# Shaping a minibinder against pro-interleukin-16

Our target is pro-interleukin-16, the precursor of the cytokine interleukin-16. The site consists mostly of beta strands and their neighboring loops, and our 72-residue minibinder meets it with two strands of its own, backed by two helices.

Here is the target: MSPIQEFDDIHVVVLHKEENAGLGFSLAGGLDLENKAITVHRVFPSGLTSQEGTIQKGDKVLSINGKSLKGVTHNEALGILHMDVGGFIMSVTLEKSLAGLGFSLDGGKGSIHGDKPIVINRIFKGVSDKNDAVQPGDELLQLGNISLQGLTRFEAWTAIKTLPSGPVQAVIKRSSNAGLVNQ

And here is the starting binder: QDDDDDDSGGYLLTLLGKGGELFIADYARNLKEMEEIVKEIVKQFPEYFGEDSYKKFLELLRKAVAIANAQR

Predicted structure:
């Protein structure tokens, strides 16, 4: 059994929200500031979160869309808050074998279609038991300690080749609309 | 199958600790997406969530969705 934490009184609140609606609050704090914790600074009166009353000034914001705010600067937190709301960030475990990770990449900086994120293109069955952790269209943000953001596809491929065989932690962004591309 | 979730629209998911700790999913389309976000939160914050927490949060999540749908 894991140790019991003082936070077993976590409350779950779900509200209906239009896809393009804002959260209705601003952030204060950051690693680079005197107040190191990322907190709610202002809850806007006309916002969804003000009407519900669940989120209050001073609350510690630890995660947005699966992305941890632990140890981030103020500007990093603002970037996370303003990320595209059409997807969410996930951490998954992949298995690297002698045959690689079992998928191809598309996109990258300087692609023939312009600067694009690195995304998983095609998954090759039978290469890795962990292939079901990802799907085509997932944006590949990080492998192990290596960020893929801003890389060319060649640089990303080279980074993958340097990974040791075995389990690899990956950070992906999965679109909330991933299954709707082919209408 | 998705009809059982009453997934006409989207959701804001908030996990709130008694000390004012917030874990937020800005927008999710259905219960399945919210479940994936809860998995990620539990993985990333083991100091707040025990090994048994995931199943308890799934139950609470389903209740919270039912409450939200009843308030439409």

The binder's first strand forms backbone hydrogen bonds with target H11, V13 and L15, while its second follows the target from K60 to N65. Every structure and outcome we discuss comes from prediction, with no affinity measured.

## Trial 1: L13Y+I24M+K43F+R72E

We begin with L13Y+I24M+K43F+R72E, which scores far below the starting design. Originally, second-strand I24 rests against target F25 and terminal R72 against target H16, while binder L13 and K43 make little or no contact. The variant cannot be placed reliably, so we cannot trace the damage to one replacement.

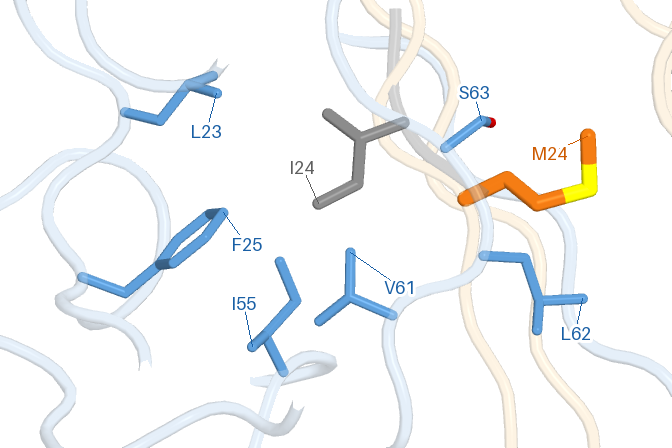
I24M is shown with the old side chain gray, the new one orange, and target residues including L23, F25 and V61 blue. Dashes in these pictures mark polar contacts in a single prediction; the description keeps to bonds found in a majority of the models.

## Trial 2: L12M+D26M+F49W+N69L

The combination L12M+D26M+F49W+N69L is expected to be a weaker binder than the start. Binder M12 still reaches target L23 and L48, and binder W49 keeps target I10. But the loop replacement D26M removes a salt bridge to target K17, and N69L removes a hydrogen bond to target H16. Those polar losses may contribute, though neither is isolated.

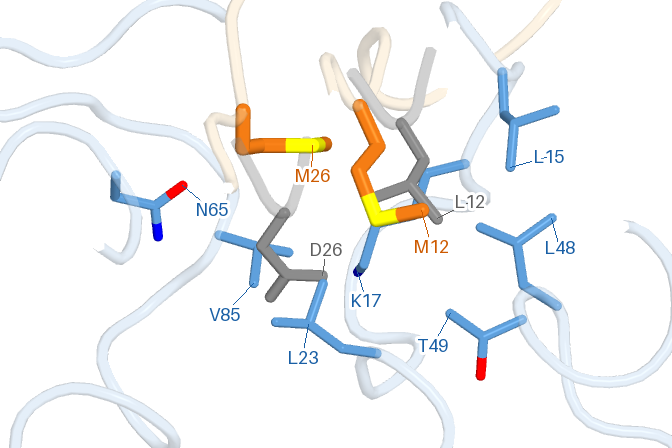
L12M and D26M appear with target L15, K17, L23, L48 and N65.

## Trial 3: I37V

In the first helix, I37V scores about level with the start. The isoleucine grazes target G66, whereas the valine leans on target N65. This small shift seems to matter little, and we keep the starting design.

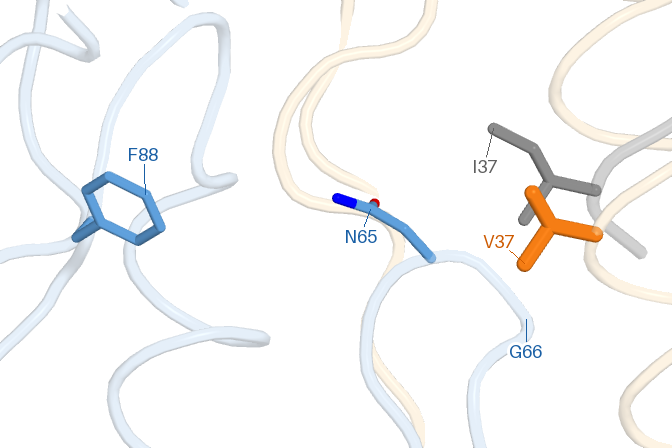
I37V is drawn with target N65, G66 and F88.

## Trial 4: Y11E+Q44L+G50F+E51Y

Together, Y11E+Q44L+G50F+E51Y are predicted to diminish binding greatly. With no trustworthy pose, we can reason only from the old contacts. Binder Y11 covers target V14 and H16, and binder Q44 hydrogen-bonds to the target backbone at G66 and S68. Glutamate is a poor nonpolar cover, and leucine's side chain cannot form hydrogen bonds, so either might be costly.

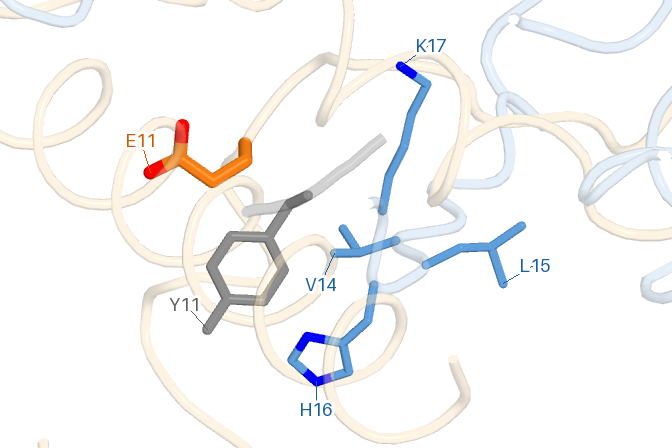
Y11E is overlaid on the earlier design's pose, beside target V14 through K17.

## Trial 5: Y11L

Now take Y11L alone, which scores below the start. Leucine still touches target V14 and H16, but contacts disappear elsewhere, including the backbone hydrogen bond from binder D26 to target K17. Perhaps the broad aromatic ring helps seat the first strand.

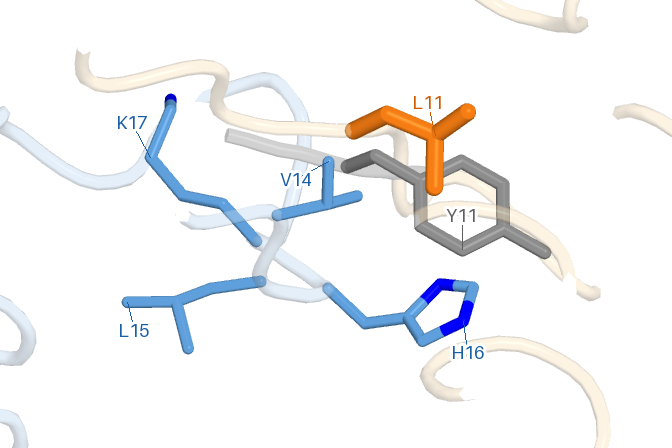
Y11L is shown beside target V14, L15, H16 and K17.

## Trial 6: G10S+A25G+R29V+D52R

With G10S+A25G+R29V+D52R, we expect a much weaker binder. Beforehand, binder G10 shares a backbone hydrogen bond with target K17, binder A25 skims target N65, and the other two make no lasting contact. Removing one glycine and adding another could alter backbone preferences, but the pose is too uncertain to tell us.

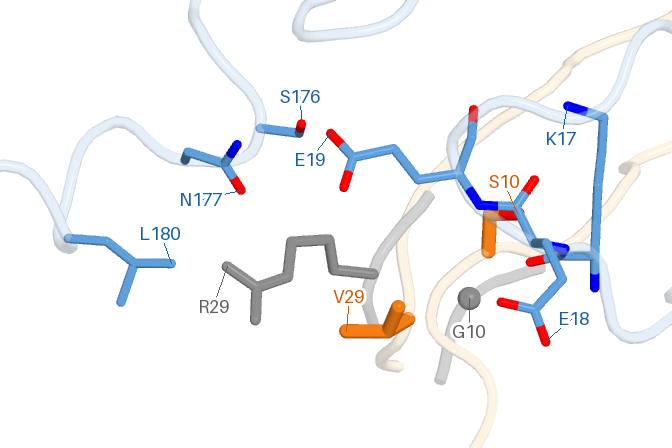
G10S and R29V are overlaid on the earlier design's pose, with target K17, E18, E19 and N177.

## Trial 7: L12F

On the first strand, L12F is predicted to boost binding. Like leucine, phenylalanine bonds to the backbone of target L15 and touches target K17 and L23. It gives up target L48 but now also presses against target L15, F25, T49 and I55. The larger ring plausibly fills this mostly nonpolar pocket better, even though binder D26 loses its salt bridge. We carry L12F forward.

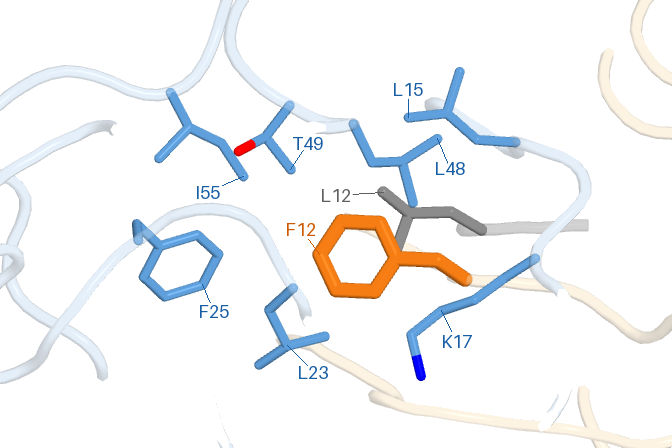
L12F sits among target L15, K17, L23, F25, L48, T49 and I55.

## Trial 8: G9R+L16K+I24V+Y27N

Adding G9R+L16K+I24V+Y27N gives a variant that scores far above the best design so far. On the first strand, L16 simply rests on target T54; lysine also hydrogen-bonds to that residue's backbone and forms a salt bridge with target D59. On the second strand, V24 keeps target I64 and adds target L23 and F25. Loop position 27 leaves target E19 for a backbone hydrogen bond to target N65, while binder R9 stays peripheral.

Charge pairing and a closer fit could both help, but we cannot divide the credit. All four replacements go forward.

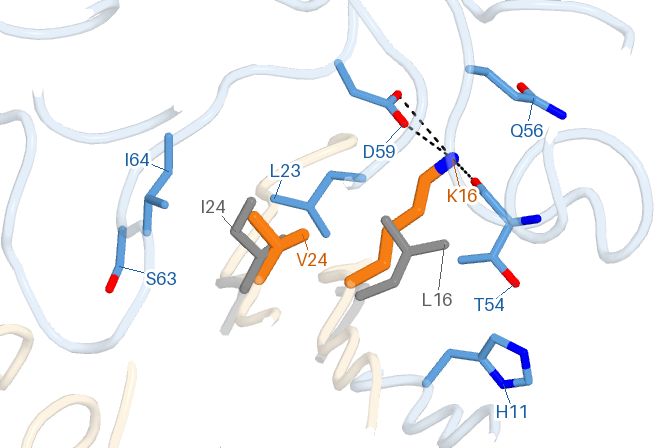
I24V and L16K appear with target L23, T54, D59 and I64.

## Trial 9: F12L+F45Y+D52G+F57A

The set F12L+F45Y+D52G+F57A is predicted to leave binding about unchanged. Binder L12 retains only target L15, and binder A57 loses target F7 and I10. Meanwhile, the new hydroxyl of loop residue Y45 allows hydrogen bonds to target S68 and the backbone of target L62. Gains may offset losses here, and we keep the trial 8 design.

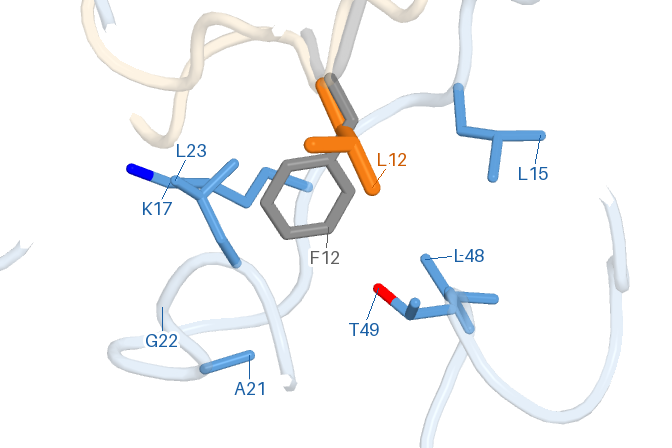
F12L is drawn with target L15, K17, L23, L48 and T49.

## Trial 10: T14A

The first-strand replacement T14A is expected to make a weaker binder. Backbone pairing with target V13 survives, but the shorter side chain no longer reaches target I55. Binder F12 picks up that contact and loses target K17, A21 and G22, suggesting that threonine helps position the neighboring ring.

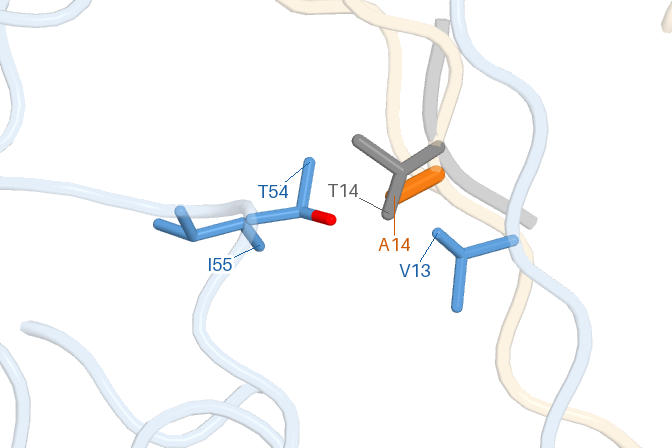
T14A is shown with target V13, T54 and I55.

## Trial 11: G10P+F12L+T14A+G17N

Next, G10P+F12L+T14A+G17N scores below the best design so far. Binder P10 gains target H16, binder N17 gains target F7, and this time binder A14 does reach target I55. However, position 12 loses target A21, G22, L23, L48 and T49, and binder V24 loses target L23 and I64. Looser packing may be responsible, although trial 9 shows that F12L need not lower the result in every setting.

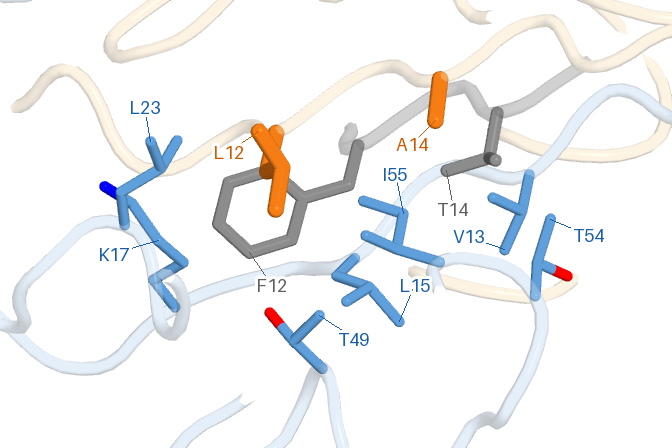
F12L and T14A appear with target V13, L15, K17, L23 and I55.

## Trial 12: G10K+F12Y+I67H+N69Y

The replacements G10K+F12Y+I67H+N69Y are predicted to diminish binding. Binder Y12 keeps most of phenylalanine's contacts and adds a hydrogen bond to the backbone of target G22. Binder K10 lies along target K17, and binder H67 stays clear. As in trial 2, replacing binder N69 removes a hydrogen bond to target H16, a suggestive pattern that neither trial isolates.

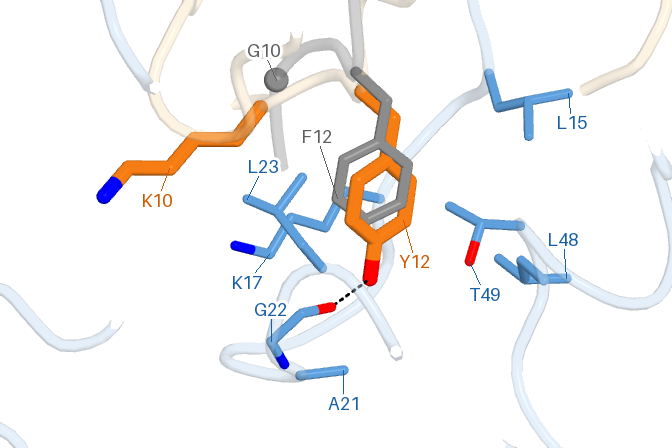
F12Y and G10K are drawn with target K17, G22, L23 and L48.

## Trial 13: E59N

In the second helix, E59N scores about the same as the best design so far. Neither side chain engages the target consistently, which probably explains the indifference. We retain glutamate.

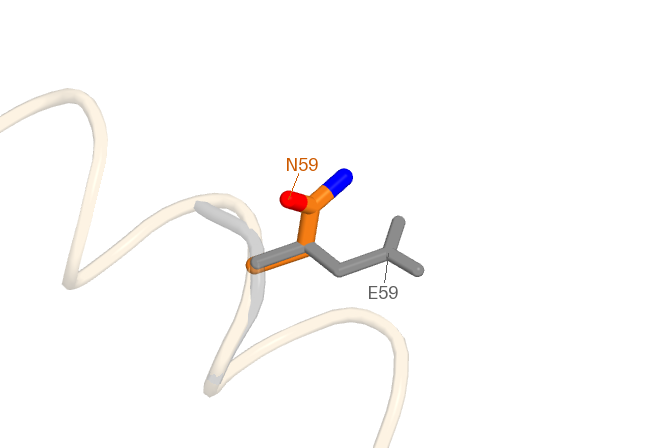
E59N is shown with the old binder overlaid on the new pose and no target residue near enough to draw.

## Trial 14: D7H+F23L+L60N+A64Y

The variant D7H+F23L+L60N+A64Y is expected to be a far weaker binder. Before the change, second-strand F23 lies against target L62 and S63, while second-helix L60 meets target V12 and binder A64 meets target V12 through V14. A polar asparagine or bulky tyrosine could disrupt that snug nonpolar patch, but we have no dependable pose to check.

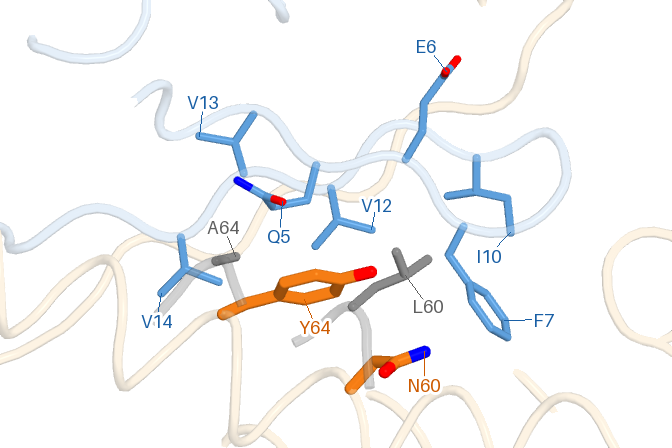
A64Y and L60N appear with target F7, I10, V12, V13 and V14.

## Trial 15: V24L

Back on the second strand, V24L scores below the best design so far. Leucine preserves the backbone bonds and the contact with target F25, but trades target L23 and I64 for V61. Binder F12 also changes partners, losing side-chain contact with target L15, K17 and A21. The two positions appear to share a pocket, where compact, strand-favoring valine may leave the ring more room.

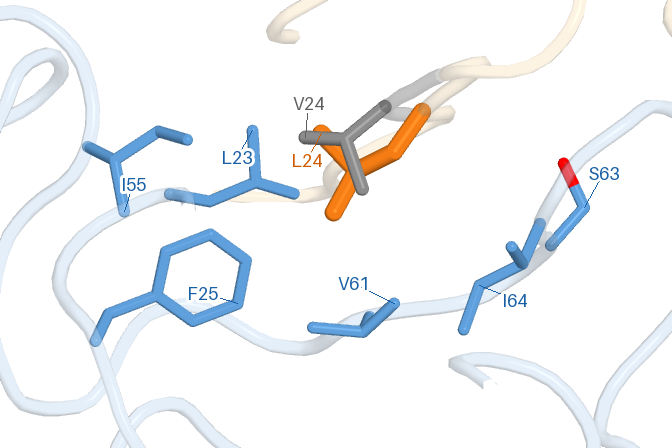
V24L sits among target L23, F25, I55, V61 and I64.

## Trial 16: V65E

In the second helix, V65E is predicted to diminish binding. Valine nestles against target V14, whereas glutamate hardly reaches it, and binder A64 loses target V12 and V13. A charged group probably suits this valine-rich surface poorly, and we keep valine.

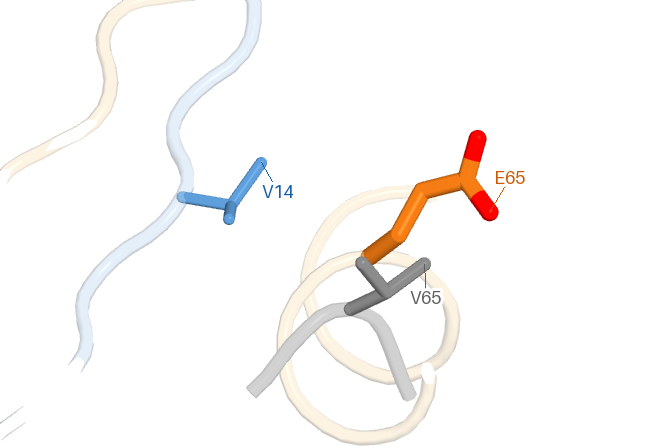
V65E is shown beside target V14.

## What this target wants from a binder

The best design overall comes from trial 8. It carries G9R+L12F+L16K+I24V+Y27N and is expected to be a much stronger binder than the start, with a confidently modelled interface.

Here is its sequence: QDDDDDDSRGYFLTLKGKGGELFVADNARNLKEMEEIVKEIVKQFPEYFGEDSYKKFLELLRKAVAIANAQR

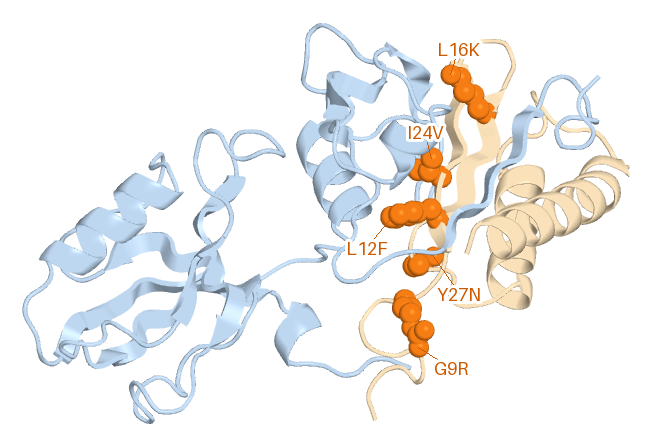
The whole final complex shows the target in pale blue, the binder in pale orange, and side chains that differ from the start as orange spheres.

The predictions favor two binder strands paired with the target backbone, with side chains fitted to the pocket around target L23. That means phenylalanine at binder position 12, threonine at 14 and valine rather than leucine at 24. Lysine at 16, facing target D59, and asparagine at 27, beside target N65, belong to the most favorable combination, though their separate contributions are unknown.

Around target V12, V14 and H16, the predictions favor tyrosine at binder position 11 and nonpolar valine at 65. Less directly, they support keeping binder L60, a small A64 and the hydrogen-bonding D26, Q44 and N69, while positions 37 and 59 tolerate the modest replacements tried. They argue against trimming position 14, placing a negative charge against target V14 and, more tentatively, crowding that valine patch or giving up the hydrogen bonds at the rim.